Q: What is the target, and where does the binder sit?

A: It is a LysM peptidoglycan-binding domain-containing protein from Nocardiaceae, possibly just one domain of it. The binder, a nanobody, sits across short helices and their adjoining loops, a surface mixing hydrophobic and acidic residues. All structures and binding effects here are computed, not measured.

Q: The target sequence is: MSKKYKVVSGDTLSGLANRFYGDGSLFMVIAIPNDILNPDFIRVGQVLLIPGLSQKYRVTVGDTLSSVAEQFYGDCSMDALIAAANHLSVNDDLSFGQVLRIPDL

The starting nanobody is: QVQLQESGGGLVQAGGSLRLSCAASGRTLSSYSVGWFRQAPGTEREFVAAITWRGGTTYYADSVKGRFTISIDKAKNTVYLQMNSLKPEDTAVYYCAAGYVGVRESWADYWGQGTQVTVSS

The two are predicted to dock like this:
Amino acid sequence: MSKKYKVVSGDTLSGLANRFYGDGSLFMVIAIPNDILNPDFIRVGQVLLIPGLSQKYRVTVGDTLSSVAEQFYGDCSMDALIAAANHLSVNDDLSFGQVLRIPDL
Amino acid sequence: QVQLQESGGGLVQAGGSLRLSCAASGRTLSSYSVGWFRQAPGTEREFVAAITWRGGTTYYADSVKGRFTISIDKAKNTVYLQMNSLKPEDTAVYYCAAGYVGVRESWADYWGQGTQVTVSS
């Protein structure tokens, strides 16, 4: 499940990704659903939606990031969020049996 | 996938205006952002402006704030960059980008071919 978090002084997206996910490189998982276009600027008092990352999906034959995004979100353009959660590029091919983290909004 | 085609570049006098267009095709952009980068000869490509498709949230580089406006026509699947009060230092090839476009070009997944803007003094 996602949660809401109110930014305090000293927070960065990388720091929050490290705190919530154990991995600061996942800051895009926070940036994307919050429409953050400059990750170096979040404001004290800003409320962020922090996606859950416990949901997983095993890739089957024919899956793409776009088709998985359509399945979980009804929106194939949410593939960028799945890519960010898995350290992939949107255009990367998926392997049969590969396990993807699916951000839970 | 997504194909991006820029248009609207050209030669313009300092103080003049141009409107760039970026027509997108291929598939739905609803959760993407789209934006513009520019590159002058001998420089690194720099961020200009971006807009989120669904929410219309915008962000501008400091060097263009108040002069440039980014907007969307969802019916035409097109993003516009209205460039006013142009200066010689705005001379560059302007690239449209899509995916999750923010200030970092490494975030973008799709790029157009570029359109030349030349501002003469």
């Amino acid at each position: 499940m996602s949660k809401k978090y109110k930014v305090v002084s000293g927070d960065t997206l990388s720091g929050l990704a490290n705190r919530f996910y154990g991995d600061g490189s996942l800051f895009m998982v926070i940036a994307i659903p919050n429409d953050i276009l400059n990750p170096d600027f979040i404001r004290v008092g800003q409320v962020l939606l922090i996606p859950g990352l416990s949901q997983k999906y095993r890739v089957t034959v024919g899956d793409t990031l776009s088709s998985v995004a359509e399945q979980f979100y009804g929106d194939c353009s949410m593939d960028a969020l799945i890519a960010a959660a898995n350290h992939l590029s949107v255009n990367d091919d998926l392997s049969f049996g590969q396990v993807l983290r699916i951000p839970d909004l | 996938q997504v194909q991006l085609q820029e248009s609207g570049g050209g030669l313009v006098q300092a103080g003049g205006s141009l409107r760039l267009s970026c027509a997108a095709s291929g598939r739905t952009l609803s959760s993407y952002s789209v934006g513009w980068f520019r590159q002058a000869p001998g420089t690194e490509r720099e961020f200009v402006a971006a807009i989120t498709w669904r929410g219309g949230t915008t962000y501008y580089a400091d060097s263009v704030k108040g002069r440039f406006t980014i907007s969307i026509d969802k019916a035409k699947n097109t993003v516009y960059l209205q460039m006013n009060s142009l200066k010689p230092e705005d001379t560059a090839v302007y690239y449209c980008a899509a995916g999750y476009v923010g200030v970092r070009e490494s975030w973008a997944d799709y790029w157009g071919q570029g359109t030349q803007v030349t501002v003469s003094s």

Numbering runs sequentially along each chain, without an antibody scheme. Each variant is compared with the template, the best design so far. What happens with asparagine in place of the binder's Arg27?

A: This CDR1 arginine forms a salt bridge with target Asp79 and a hydrogen bond with target Ser66. The variant ranks worse. Asparagine keeps no stable contact, probably because it lacks both the reach and the charge.

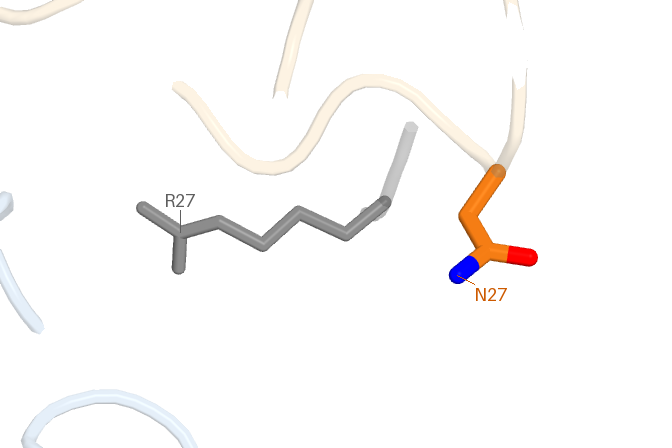
Asparagine in place of Arg27, with the old binder overlaid on the new pose; close-ups show old side chains gray, new ones orange and target residues blue, though none is near enough here. In every panel, a dashed line is a polar contact in that particular model; a bond that most other predictions lack is treated as absent in the text.

Q: What about glutamine in place of Thr28 and glycine in place of Tyr100?

A: Thr28 in CDR1 grazes target residues 75 to 77. Tyr100 in CDR3 lies against the target's Met28, Ile32, Ile36 and Leu37 and hydrogen-bonds to its backbone. The modelled interface improves, and this becomes the template. Both new residues make only faint contact, but binder Tyr32 now meets target Ala80 and binder Thr52 hydrogen-bonds to target Asp35. Removing the ring may let the loops settle differently, though neither mutation is isolated.

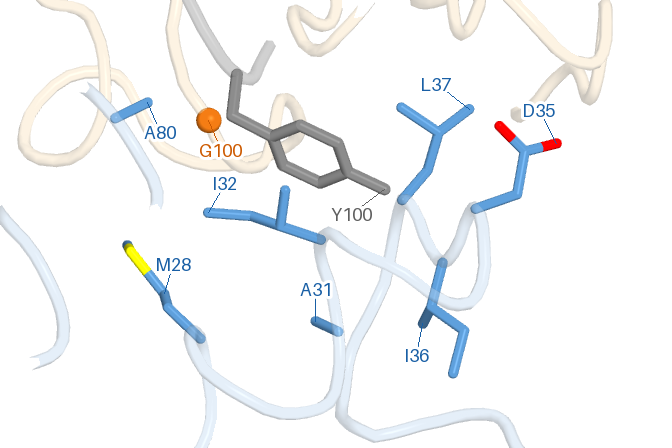
Glycine in place of Tyr100, with target Met28, Ile32, Ile36 and Leu37.

Q: And lysine in place of Gly55, with tryptophan in place of Val103?

A: The backbone of Gly55 in CDR2 hydrogen-bonds to target Asp35, while Val103 in CDR3 rests on target Leu37 and Asn38. The pair is predicted to impair binding. Lysine touches Asp35 without that bond. Tryptophan adds hydrogen bonds and reaches target Pro39, so extra contact is no guarantee of a better prediction.

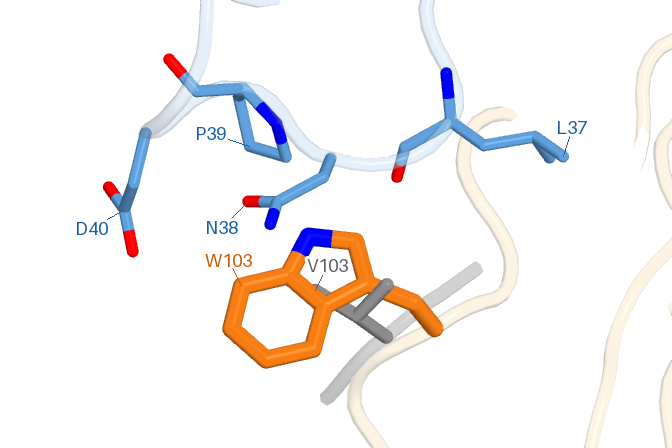
Tryptophan in place of Val103, with target Leu37 to Asp40.

Q: How does lysine do in place of Arg104?

A: Arg104 in CDR3 forms a salt bridge with target Asp40. The ranking is about the same, and the template stays. Lysine holds no lasting contact, suggesting that this bridge contributes little.

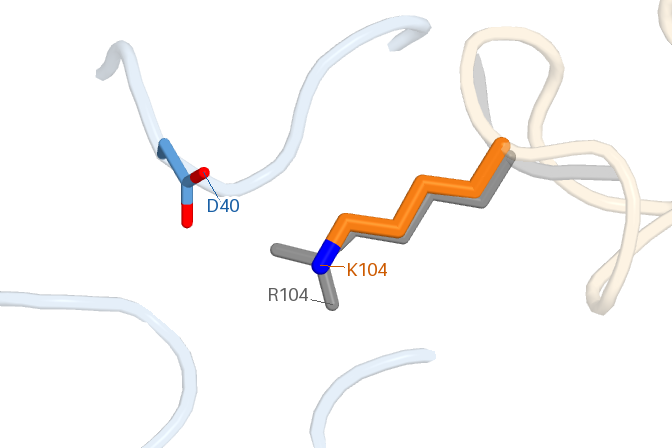
Lysine in place of Arg104, with target Asp40.

Q: What of leucine in place of Ile51 and glutamine in place of Thr57?

A: In CDR2, Ile51 brushes target Leu37 and Thr57 hydrogen-bonds to target Asp35. This variant is far inferior by the score. It cannot be placed reliably on the target, so contacts offer no explanation.

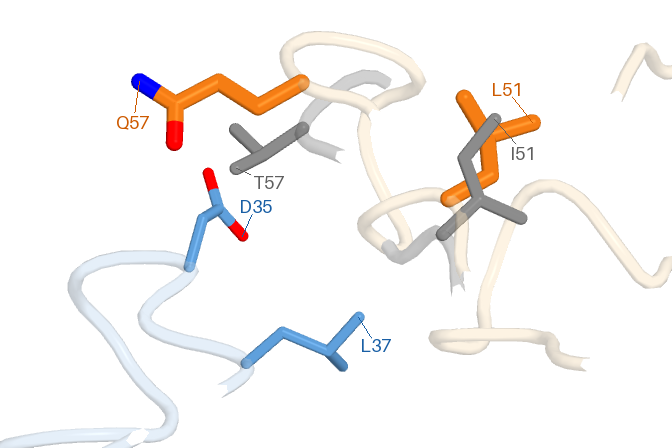
Glutamine in place of Thr57 and leucine in place of Ile51, with target Asp35 and Leu37.

Q: And tyrosine in place of Arg27, plus aspartate in place of Tyr59?

A: Arg27 pairs with target Asp79. Tyr59 in CDR2 covers target Leu37 and Asn38, hydrogen-bonding to the latter. The result is a poorer predicted binder. Tyr27 hydrogen-bonds to Asp79 and touches target Cys76 and Ser77, while Asp59 only skims Leu37. Losing the charge pair, losing the ring or adding acid near an acidic surface could each be responsible.

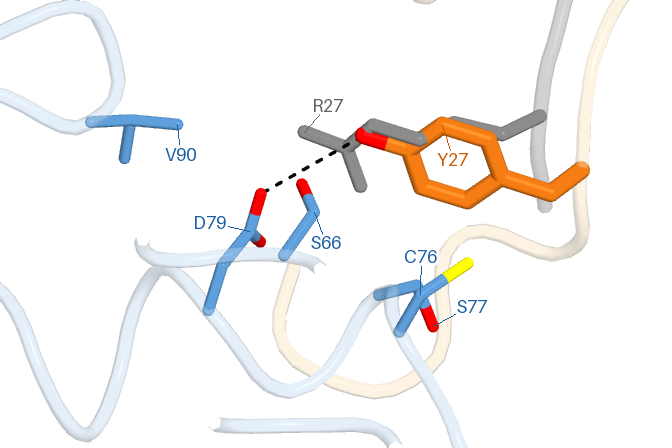
Tyrosine in place of Arg27, with target Ser66, Cys76, Ser77 and Asp79.

Q: What does tryptophan do in place of Ser31?

A: Ser31 in CDR1 touches target Ser77 and Met78, hydrogen-bonding to Ser77 through side chain and backbone. The mutation is predicted to improve binding and is carried forward. Tryptophan keeps the backbone bond and spreads across target Pro33, Ser77 and Met78. Covering that largely nonpolar patch apparently outweighs a lost salt bridge between binder Arg54 and target Asp75.

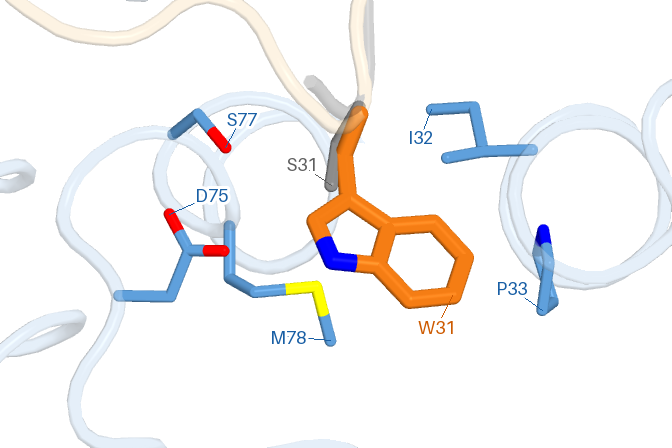
Tryptophan in place of Ser31, with target Pro33, Asp75, Ser77 and Met78.

Q: What about alanine in place of Asp109?

A: Asp109 in CDR3 leans on target Val90. The score is essentially unchanged, so the template stands. Alanine's backbone hydrogen-bonds to target Asn91, and the acidic side chain seems dispensable.

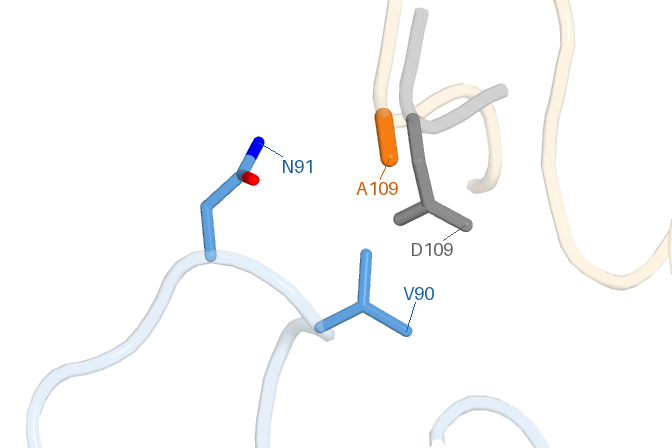
Alanine in place of Asp109, with target Val90 and Asn91.

Q: And alanine in place of Ser30?

A: Ser30 in CDR1 hydrogen-bonds to target Ser77 through its backbone. The variant ranks level with the template and is not adopted. Alanine makes the same bond, which needs no hydroxyl.

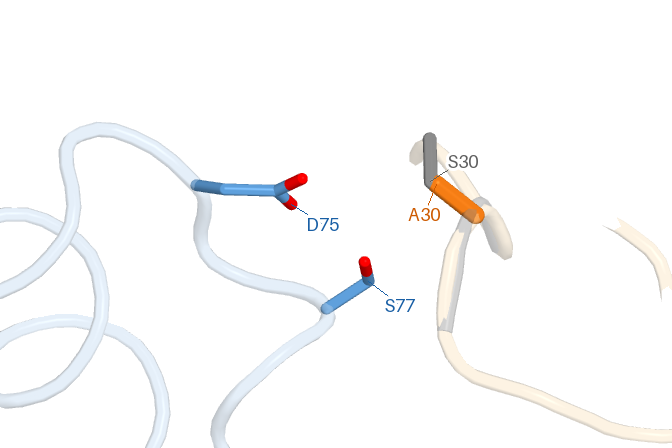
Alanine in place of Ser30, with target Asp75 and Ser77.

Q: How about phenylalanine in place of Arg27 and arginine in place of Thr52?

A: Arg27 has its bridge to target Asp79. Thr52 in CDR2 hydrogen-bonds to target Asp35 and touches target Leu37. The modelled interface deteriorates sharply, and no trustworthy pose emerges. Phenylalanine cannot form the bridge and arginine may crowd position 52, but both explanations are conjecture.

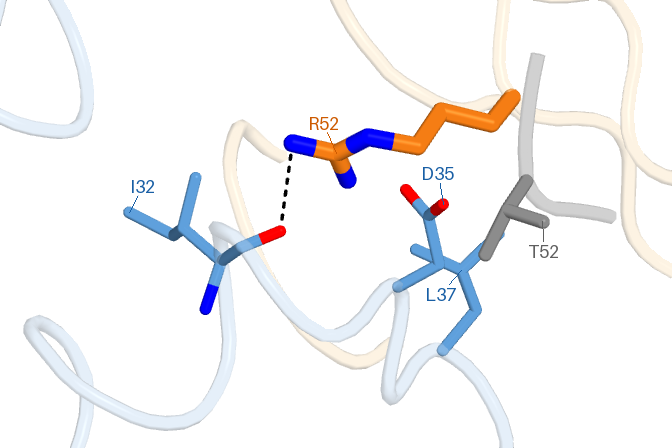
Arginine in place of Thr52, with target Ile32, Asp35 and Leu37.

Q: What happens with tyrosine in place of Ser30 and isoleucine in place of Trp107?

A: Ser30 offers its backbone to target Ser77, and Trp107 in CDR3 lies against target Phe27 and Pro39. This combination ranks worse. Tyrosine preserves the backbone bond, whereas isoleucine touches only target Met28. The loss of the broad ring is the likelier cause, though it is not tested alone.

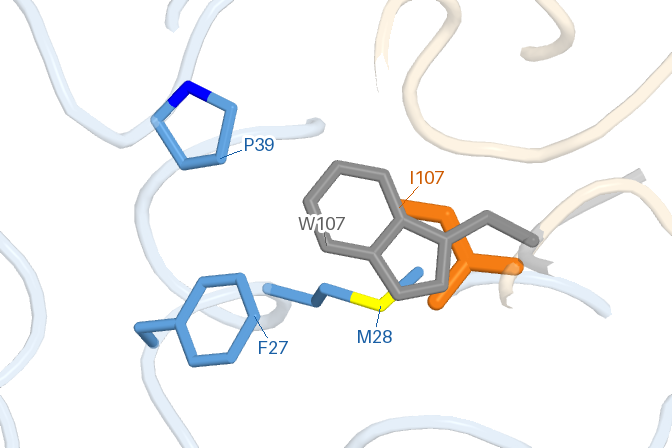
Isoleucine in place of Trp107, with target Phe27, Met28 and Pro39.

Q: And leucine in place of Gly100?

A: The glycine lightly touches target Ile32 and Ala80. Leucine is inferior by the score and finds no consistent contact. Together with the earlier tyrosine replacement, this suggests that the loop fits better without bulk here.

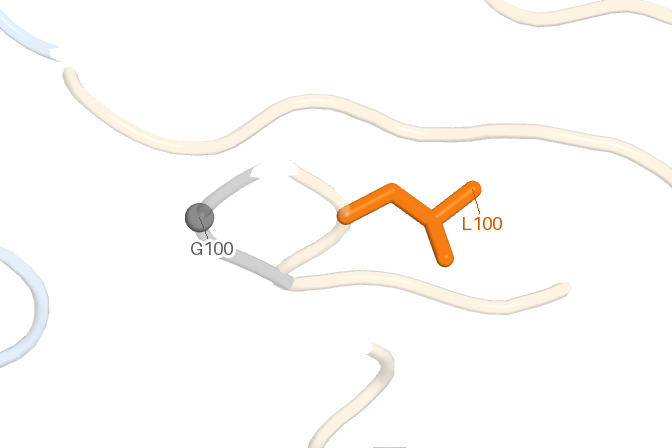
Leucine in place of Gly100, with the old binder overlaid on the new pose and no target residue near enough to draw.

Q: What about glutamine in place of Val103?

A: Valine sits against target Leu37 and Asn38. The mutation is predicted to impair binding. Glutamine hardly reaches either, while binder Val101 loses target Pro39 and binder Arg104 loses target Asp40. A compact hydrophobic residue may position this loop best, which would also fit the tryptophan variant.

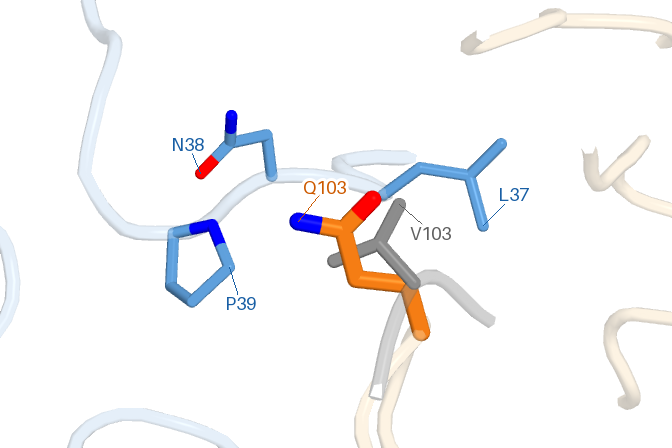
Glutamine in place of Val103, with target Leu37, Asn38 and Pro39.

Q: How do serine in place of Thr52 and tyrosine in place of Asp109 fare?

A: Thr52 contacts target Asp35 and Leu37, and Asp109 contacts target Val90. The variant is a better predicted binder and becomes the template. Serine retains the hydrogen bond to Asp35, binder Thr57 picks up Leu37, and tyrosine covers target Ser89 and Val90. A ring plausibly suits that valine better than a charge does, but either mutation could supply the gain.

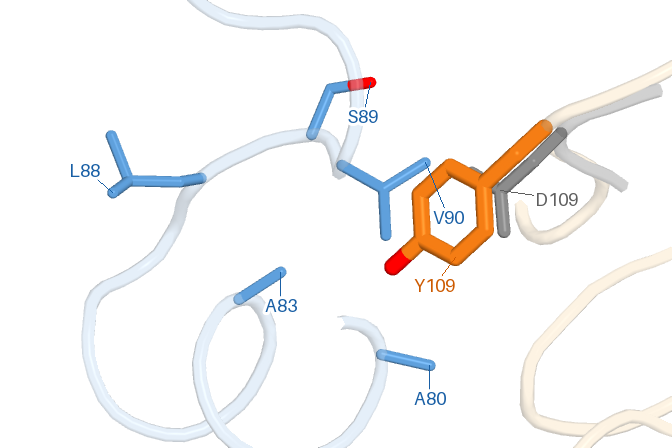
Tyrosine in place of Asp109, with target Ala80, Ala83, Leu88, Ser89 and Val90.

Q: And alanine in place of Tyr110?

A: Tyr110 in CDR3 rests on target Val90 and hydrogen-bonds to target Asn91. The modelled interface deteriorates. Alanine is probably too short for either role, and a new backbone bond from binder Tyr109 to Asn91 does not compensate.

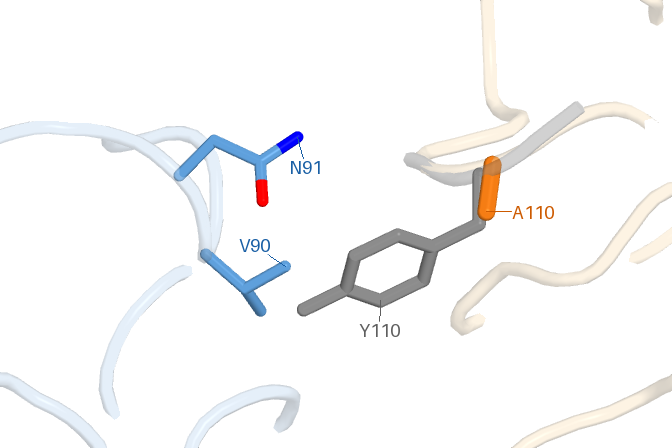
Alanine in place of Tyr110, with target Val90 and Asn91.

Q: What of arginine in place of Gly102 and phenylalanine in place of Tyr110?

A: Gly102 in CDR3 shares a backbone-to-backbone hydrogen bond with target Leu37, and Tyr110 engages target Val90 and Asn91. The pair ranks far worse. Arginine keeps the backbone bond, and phenylalanine keeps Val90 but loses the bond to Asn91. The missing hydroxyl may matter, as may strain from replacing glycine; the contacts alone hardly explain so large a drop.

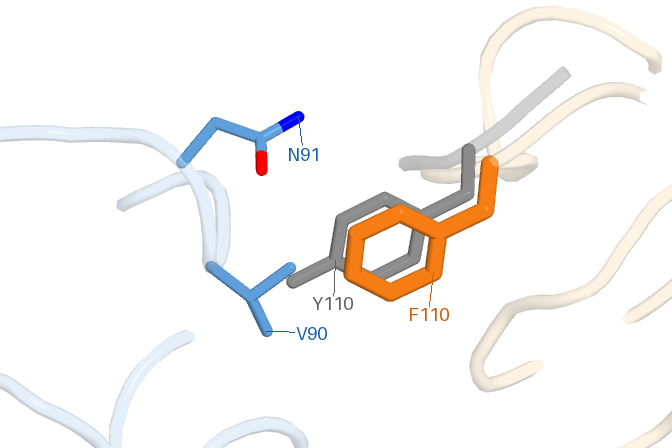
Phenylalanine in place of Tyr110, with target Val90 and Asn91.

Q: And tyrosine in place of Ile51, with glycine in place of Tyr110?

A: Ile51 just reaches target Leu37, while Tyr110 holds target Val90 and Asn91. This is a far poorer predicted binder, with no dependable placement. Glycine removes a side chain that appears useful, and position 51 usually faces into a nanobody's core, where tyrosine may not fit.

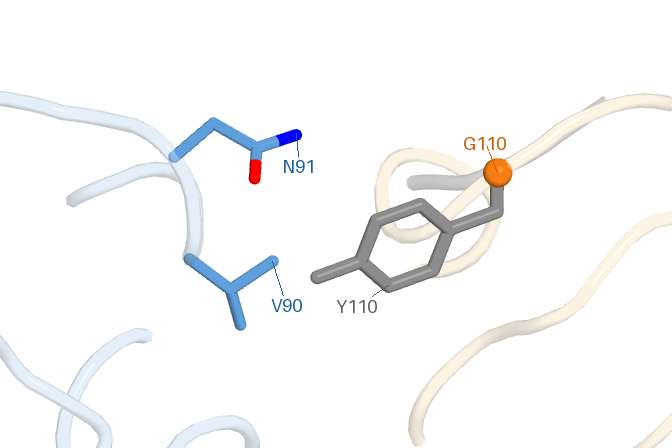
Glycine in place of Tyr110, with the variant overlaid on the earlier pose beside target Val90 and Asn91.

Q: What does proline do in place of Ser33?

A: Ser33 in CDR1 has only glancing contact with target Leu37. The mutation is predicted to impair binding severely. Proline presses on Leu37, but binder Tyr110 loses its hydrogen bond to target Asn91. Proline's rigid backbone may shift the neighbouring loops.

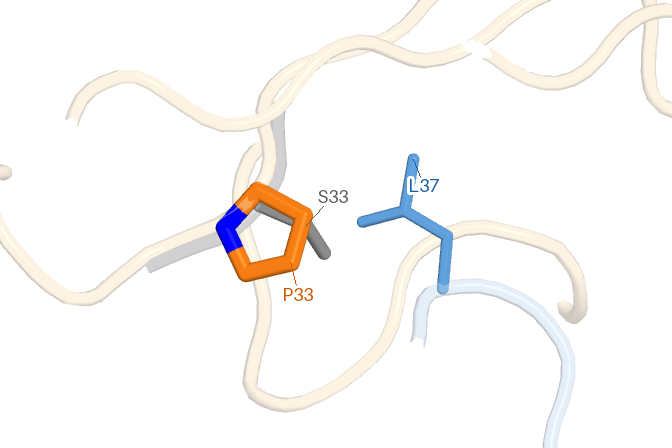
Proline in place of Ser33, with target Leu37.

Q: Which design is best overall?

A: The template carrying Gln28, Trp31, Ser52, Gly100 and Tyr109. It ranks far better than the start, and its predicted interface is confident.

Its sequence is: QVQLQESGGGLVQAGGSLRLSCAASGRQLSWYSVGWFRQAPGTEREFVAAISWRGGTTYYADSVKGRFTISIDKAKNTVYLQMNSLKPEDTAVYYCAAGGVGVRESWAYYWGQGTQVTVSS

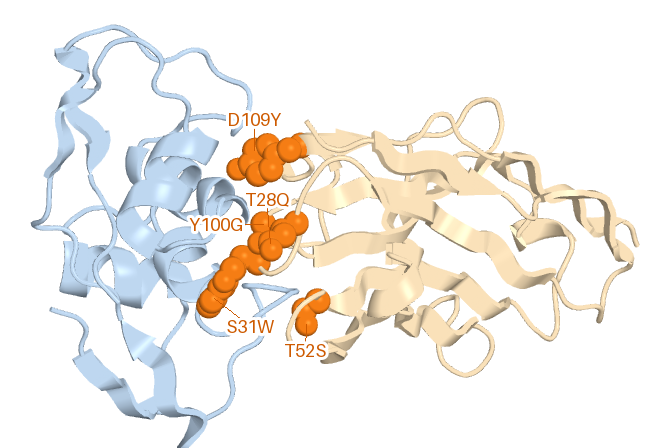
The final complex, with the target pale blue, the binder pale orange and side chains that differ from the start as orange spheres.

Q: So what does this target want from a binder?

A: The predictions favor aromatic cover for its nonpolar patches: binder Trp31 over target Pro33 and Met78, Trp107 over target Phe27, Met28 and Pro39, Tyr59 along target Leu37 to Phe41, and Tyr109 and Tyr110 at target Val90, with Tyr110 also bonding to target Asn91. They favor binder Arg27 opposite target Asp79, and small hydroxyl side chains at binder positions 52 and 57 for target Asp35. In CDR3 they favor glycine at 100 and 102 and compact valine at 103. The evidence for binder positions 52, 57, 59, 102 and 107, and for tyrosine at 109, comes only from paired mutations.

Binder positions 30 and 104 tolerate conservative changes. The predictions argue against losing Arg27 or Tyr110, adding bulk at 100 or 103, or putting proline at 33, and more tentatively against disturbing Ile51.